# Mutating a nanobody against an SSI family proteinase inhibitor

The target was an SSI family serine proteinase inhibitor from Streptosporangiaceae: MKARTKSLVVTVARGEAGTKPQRFALLSCSSALGTHPAPGKACPMLEKAGGDPANLQPDPAVACPMLFDPVTVTASGIWNDAYVRFEHTYGNACQLRAMTGAIFAF

The starting binder was a 118-residue nanobody: EVQLVESGGGLVQPGGSLRLSCAASGYTFSIQLMGWYRQAPGKGREFVAAILRSGATNYADSVKGRFTISRDNSKNTVYLQMNSLRAEDTAVYYCAAFTLSEGARLYWGQGTQVTVSS

Predicted starting complex, target first:
Amino acid sequence: MKARTKSLVVTVARGEAGTKPQRFALLSCSSALGTHPAPGKACPMLEKAGGDPANLQPDPAVACPMLFDPVTVTASGIWNDAYVRFEHTYGNACQLRAMTGAIFAF
Amino acid sequence: EVQLVESGGGLVQPGGSLRLSCAASGYTFSIQLMGWYRQAPGKGREFVAAILRSGATNYADSVKGRFTISRDNSKNTVYLQMNSLRAEDTAVYYCAAFTLSEGARLYWGQGTQVTVSS
Repeated sequence: MKARTKSLVVTVARGEAGTKPQRFALLSCSSALGTHPAPGKACPMLEKAGGDPANLQPDPAVACPMLFDPVTVTASGIWNDAYVRFEHTYGNACQLRAMTGAIFAF
Repeated sequence: EVQLVESGGGLVQPGGSLRLSCAASGYTFSIQLMGWYRQAPGKGREFVAAILRSGATNYADSVKGRFTISRDNSKNTVYLQMNSLRAEDTAVYYCAAFTLSEGARLYWGQGTQVTVSS
């Protein structure tokens, strides 16, 4: 049985819009050809979320500063024959990491 | 479908430079990123550099500071400027395109040989 595609282009942009990202990676959970530095940490998180970053569970042990220094992330691609299209603005990089773990840590 | 054609490979001395080109044709609006992978003899294919439509770039650590990826949107073409070449850069260089058309997938060119040798 052929493994189905689980690949997302993930981006990080400073500010409240994802249109001019400063960083990106190809996160592949179905091949070894991605560019993400830690697919072994990121892919299990996405598997638990069904491939949709909107379903990620935050890390309750992390406390973050109240500073507003926004970062916007996007994920787009395919997970098991379904399109993924995600965009979200977090108040700062700490909140991003607490909510998404390794997925946007590149 | 997307078709990729590489050019610009060749033989060069250590410390020299080469510029690779990759022209994309076909269903190019579906391309999310374009880039370069390389494969040395006896090794797996490894990432070199990639660029988004926005112009954002990503480089393997082994080539940062020596290689520059760029794009010409009017020609659907990406370039890899390779400076300060070393023997370990010897490989077949493959153009790659990641698309969302009919499933997220990488398309490959046929490759161009780069040989760095005295």

The nanobody sat across the target's strands. Its CDR2 residues A50, L52, A56 and N58 gathered around target F24, while Q32 in CDR1 touched target V9. In CDR3, F98 covered target S7, V9 and L26, and L100 reached target Y83. Framework residues Y37, F47 and W108 met the target loop carrying L33 and T35.

All structures and binding outcomes here were computed predictions, not measurements. Numbering is sequential along each chain, without an antibody scheme. Each variant was made by mutating the best binder so far, called the template, and was compared with it.

1. Once A50->V and L100->G were made, the binder was predicted to grip far more loosely than the template. A50 had rested on target F24, while L100 had lain against target S76, G77 and Y83. No reliable complex emerged. Glycine removes a nonpolar side chain and valine may crowd F24, but their effects could not be separated.

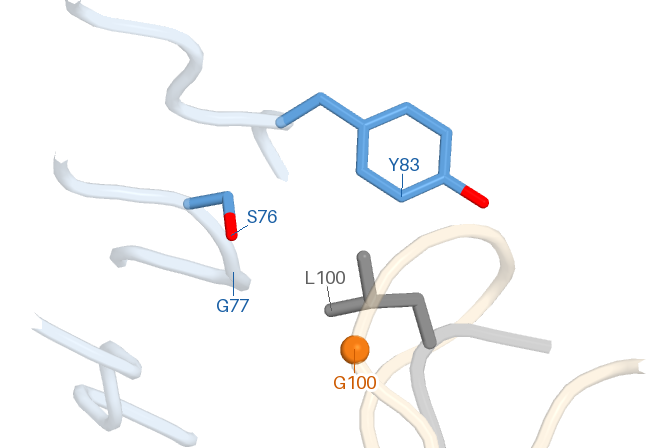
L100->G beside target S76, G77 and Y83, with the old side chain gray, the new orange and target residues blue. Dashes in these pictures mark polar contacts in a single prediction; the discussion ignores those that don't recur across predictions.

2. When N58->F and F98->S were introduced, predicted binding was greatly weakened. N58 had hydrogen-bonded to the backbone of target F24, which a phenylalanine side chain cannot do, and serine offers little to replace F98's ring over target V9 and L26. Either loss could have mattered, as the binder's placement became uncertain.

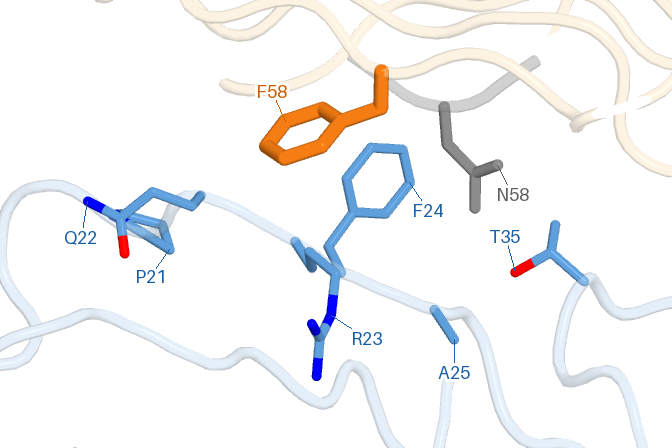
N58->F with target P21 through A25 and T35.

3. The variant with L52->F and L100->T had far lower predicted affinity than the template. It put a larger group where L52 had met target F24, and a shorter, more polar one where L100 had met target S76, G77 and Y83. Without a dependable pose, the cause remained open.

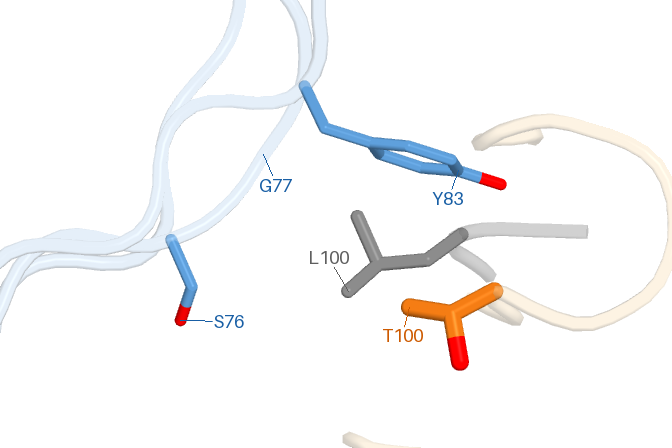
L100->T laid onto the earlier pose, near target S76, G77 and Y83.

4. F98->N with A104->S was predicted to be a large setback. Both made nonpolar contacts polar: F98 had covered target S7, V9 and L26, and A104 had touched target G77 and I78. The variant could not be placed reliably, so lost hydrophobic packing was only a plausible explanation.

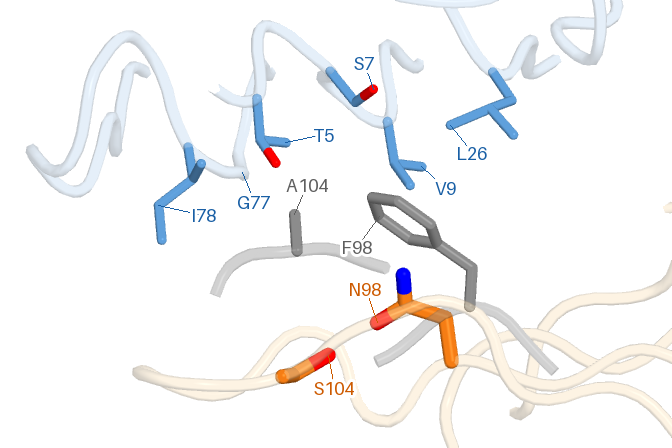
F98->N and A104->S laid onto the earlier pose, near target S7, V9, L26, G77 and I78.

5. The F98->V variant was modelled to bind less strongly than the template. Valine kept target V9 but no longer reached S7 or L26. Binder L100, A104 and L106 also lost contact with target G77, I78 and L26, respectively. Being nonpolar was apparently insufficient here without the ring's reach.

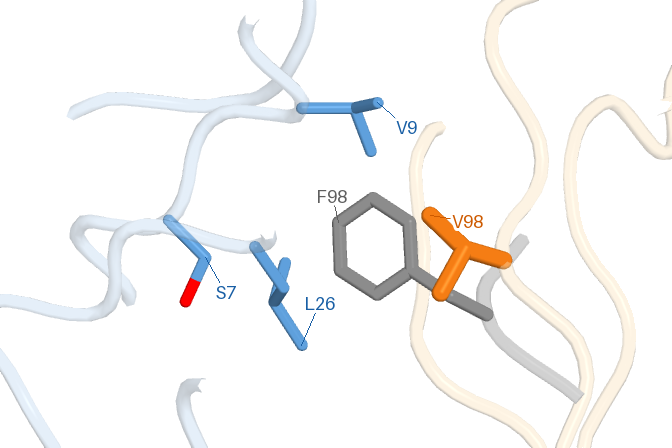
F98->V against target S7, V9 and L26.

6. Predicted binding placed L33->M with A56->V above the template. Binder L33 had only grazed target V9 and F24, whereas flexible methionine settled against F24 and L26. Valine kept alanine's contacts with target P21 and F24 and added Q22 and R23. Either gain may have helped, although binder L106 left target L26. Both mutations were carried forward.

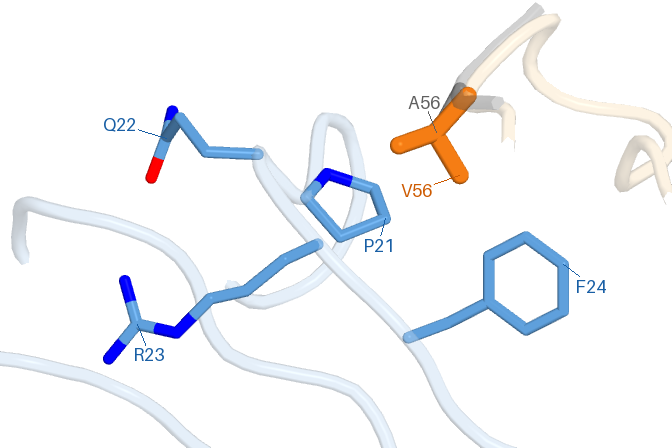
A56->V along target P21, Q22, R23 and F24.

7. Once V56->I was made, the binder was expected to hold the target more loosely than the template did. Isoleucine met the same target stretch, P21 through F24, so its extra carbon found no new partner. Elsewhere, binder Q32 regained contact with target V9, and binder L100 lost its backbone hydrogen bond to target Y83. These shifts did not clearly explain the decline.

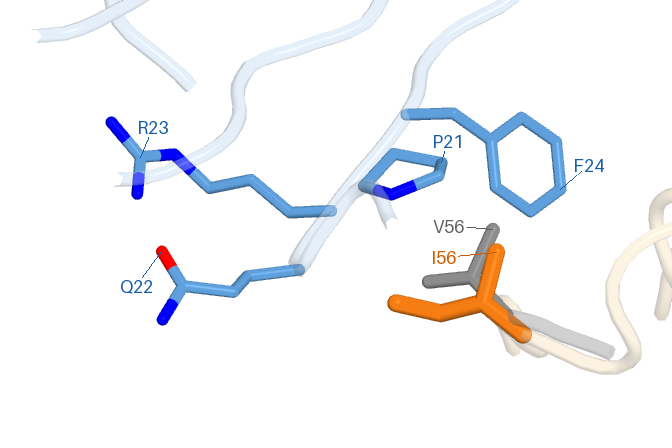
V56->I along target P21 through F24.

8. When L52->S and F98->W were introduced, computed binding was much weaker, with no trustworthy pose. L52 had contacted target V9 and F24, and F98 had spanned target S7, V9 and L26. Serine may have left nonpolar surface uncovered, or tryptophan may have been too bulky.

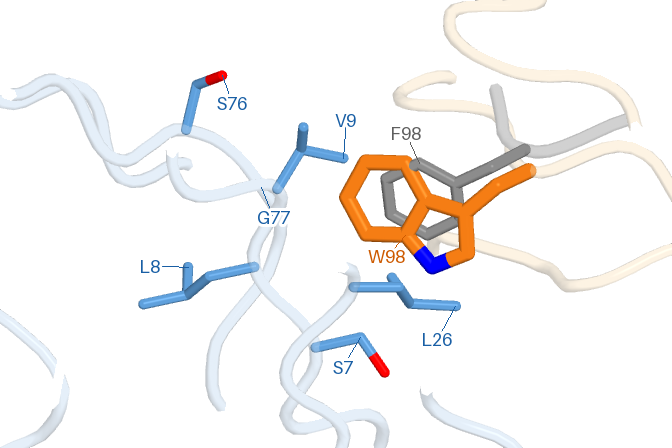
F98->W near target S7, V9, L26, S76 and G77.

9. The Q32->L variant had far higher predicted affinity than the template, in which glutamine had lacked a stable contact. Leucine packed against target V9 and S76, probably extending the nonpolar cover over V9. Binder L100 lost its backbone hydrogen bond to target Y83, suggesting that this bond was dispensable. The variant became the template.

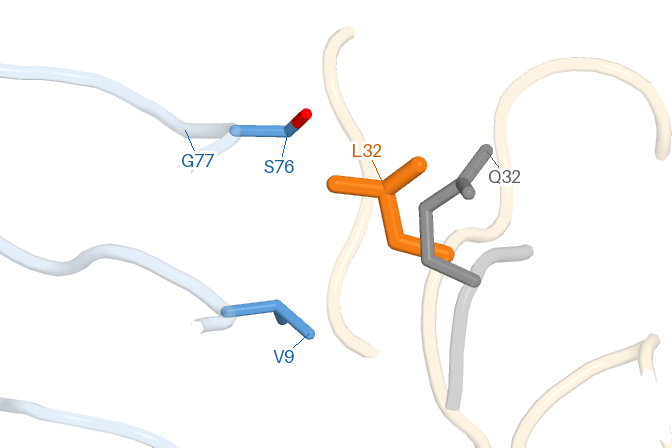
Q32->L beside target V9, S76 and G77.

10. M33->F was predicted to be a major setback. Phenylalanine retained methionine's contacts with target F24 and L26 and added V9, while binder L52 lost its own contact with V9. A rigid ring may have fitted this shared space less well than a flexible chain, despite touching more of the target.

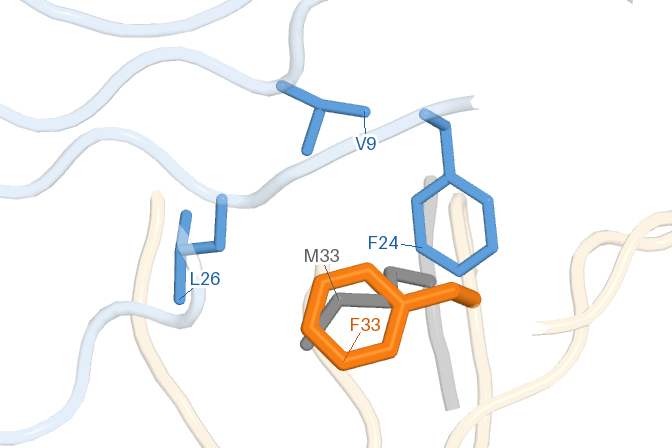
Binder M33->F against target V9, F24 and L26.

11. The variant combining V56->D and G103->S was modelled to bind far less strongly than the template. Aspartate kept target P21 and F24 but lost Q22 and R23, while position 103 had no lasting contact before or after. Binder L52 left target V9 and binder N58 lost a hydrogen bond to target T35, although L100's bond to target Y83 returned. Putting a charge at a packing site was a likely, but not isolated, cause.

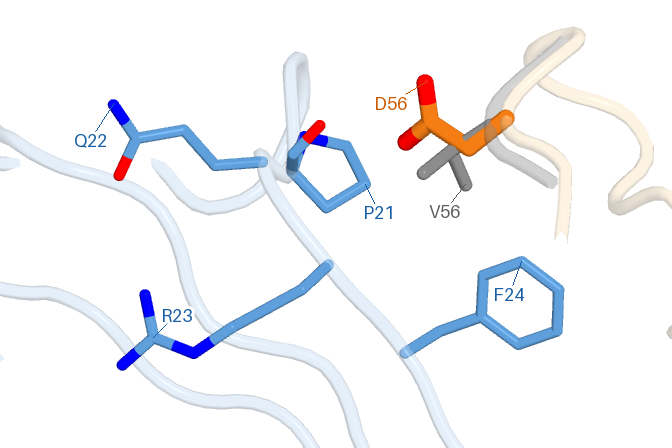
V56->D along target P21 through F24.

12. The predictions placed I51->L with L106->S far below the template. I51 had merely brushed target F24, while L106 had leaned on target L33. Serine would give up that nonpolar packing, and leucine might reshape CDR2, but the modelled complex was too uncertain to tell.

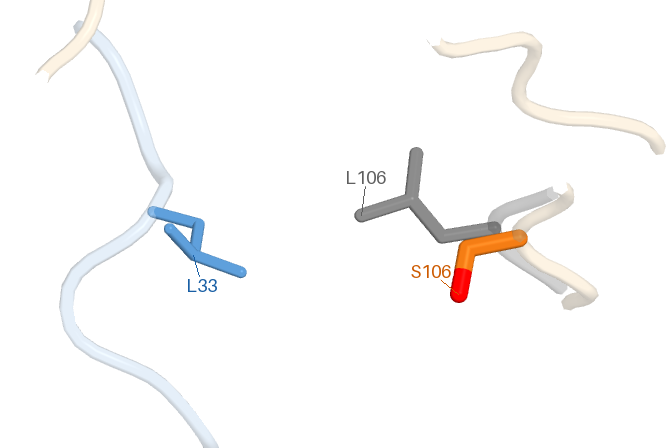
L106->S laid onto the earlier pose, beside target L33.

13. Once S54->G and L106->N were made, the predicted grip was much looser than the template's. S54 had skimmed target P21 and L106 had met target L33, but neither replacement held a contact. Binder L52 and V56 lost target V9 and Q22, respectively. A new backbone hydrogen bond from binder E102 to target Y83 apparently could not offset the lost packing.

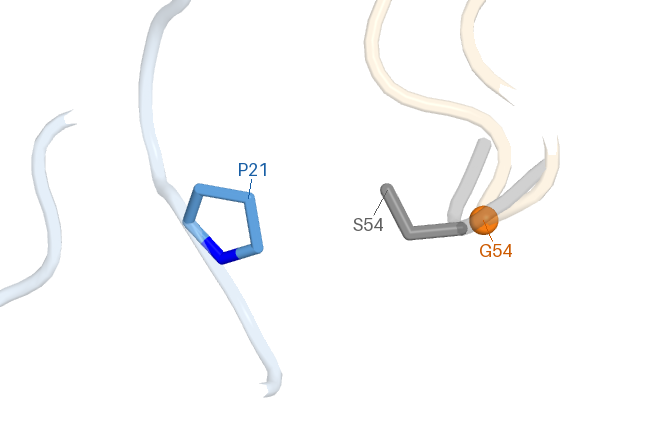
S54->G near target P21.

14. When S101->A was introduced, predicted binding was essentially unchanged. Neither residue at this CDR3 position engaged the target consistently, so the hydroxyl probably contributed little. The template kept serine.

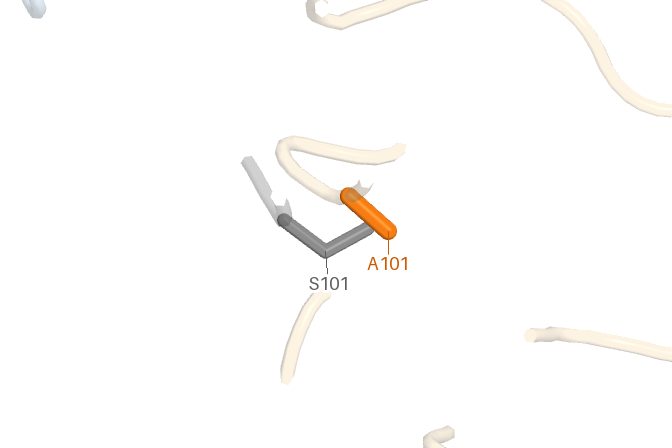
S101->A, with no target residue close enough to draw.

15. The variant with T99->S and A104->G had higher predicted affinity than the template. Position 99 made no sustained contact in either form. A104 had by now also lacked one, whereas glycine formed a backbone hydrogen bond to target T5. Glycine's flexibility may have let CDR3 approach T5, though neither mutation was tested alone. Both were kept.

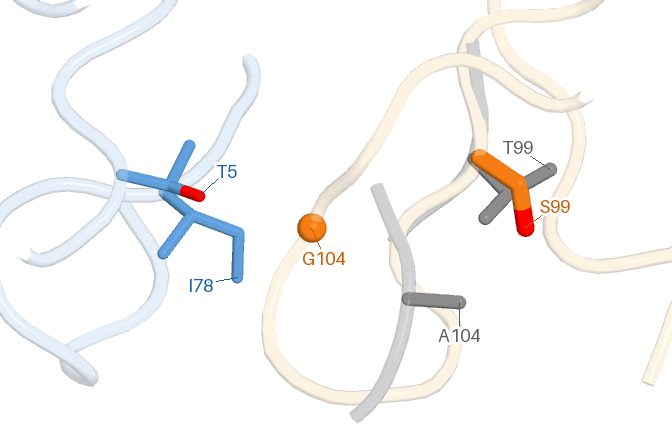
T99->S and A104->G near target T5 and I78, with the old binder laid onto the new pose.

16. L52->F with V56->L was expected to be a large step backward. Phenylalanine kept target V9 and F24 and added T11 and P21, while leucine matched valine's contacts with target P21 through F24. Binder N58 lost its hydrogen bond to target T35. The larger side chains may have crowded CDR2, but neither could be blamed individually.

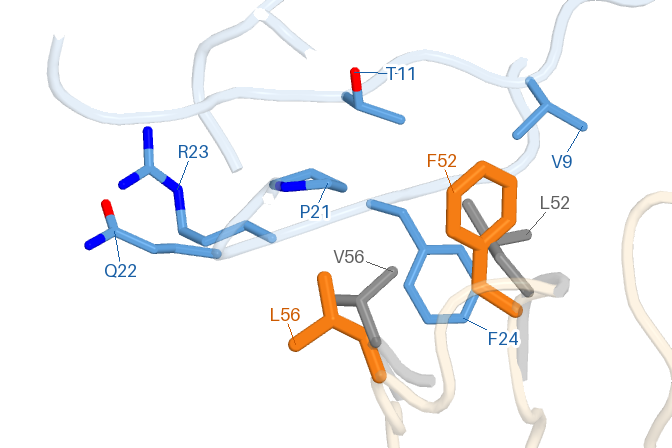
L52->F and V56->L with target V9, T11 and P21 through F24.

The best design came from variant 15 and carried Q32->L, L33->M, A56->V, T99->S and A104->G. Its interface was modelled with confidence, and its predicted binding was far better than the starting design's.

Final sequence: EVQLVESGGGLVQPGGSLRLSCAASGYTFSILMMGWYRQAPGKGREFVAAILRSGVTNYADSVKGRFTISRDNSKNTVYLQMNSLRAEDTAVYYCAAFSLSEGGRLYWGQGTQVTVSS

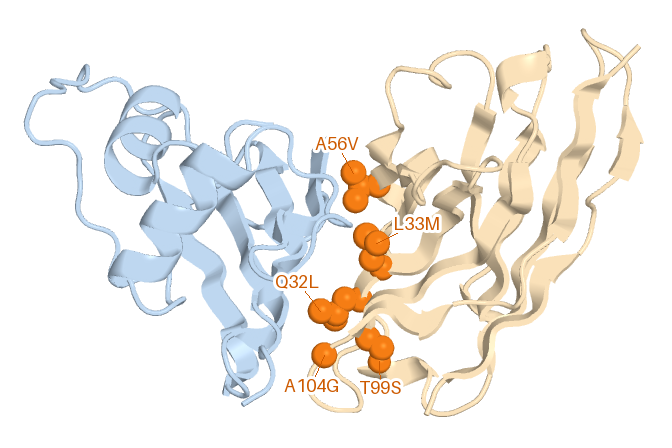
The final complex, with the target pale blue, the binder pale orange and side chains that differ from the start as orange spheres.

The predictions favored closely fitted nonpolar cover over target V9, F24 and L26, supplied by binder L32, M33, L52 and F98, with V56 along target P21 through F24. Single mutations gave the clearest preferences: leucine over glutamine at 32, methionine over phenylalanine at 33, valine over isoleucine at 56, and phenylalanine over valine at 98.

Around that center, the favored binder kept L100 against target G77, I78 and Y83, and Y37, L106 and W108 against target L33. Hydrogen bonds joined binder N58 to target T35 and the F24 backbone, and the binder's G103 and G104 backbone to target T5.

The predictions argued against extra bulk at binder positions 33, 52, 56 and 98, and against polar or very small replacements at 52, 56, 98, 100 and 106, although much of that evidence came from paired mutations. Fit appeared to matter more than simply touching more of the target.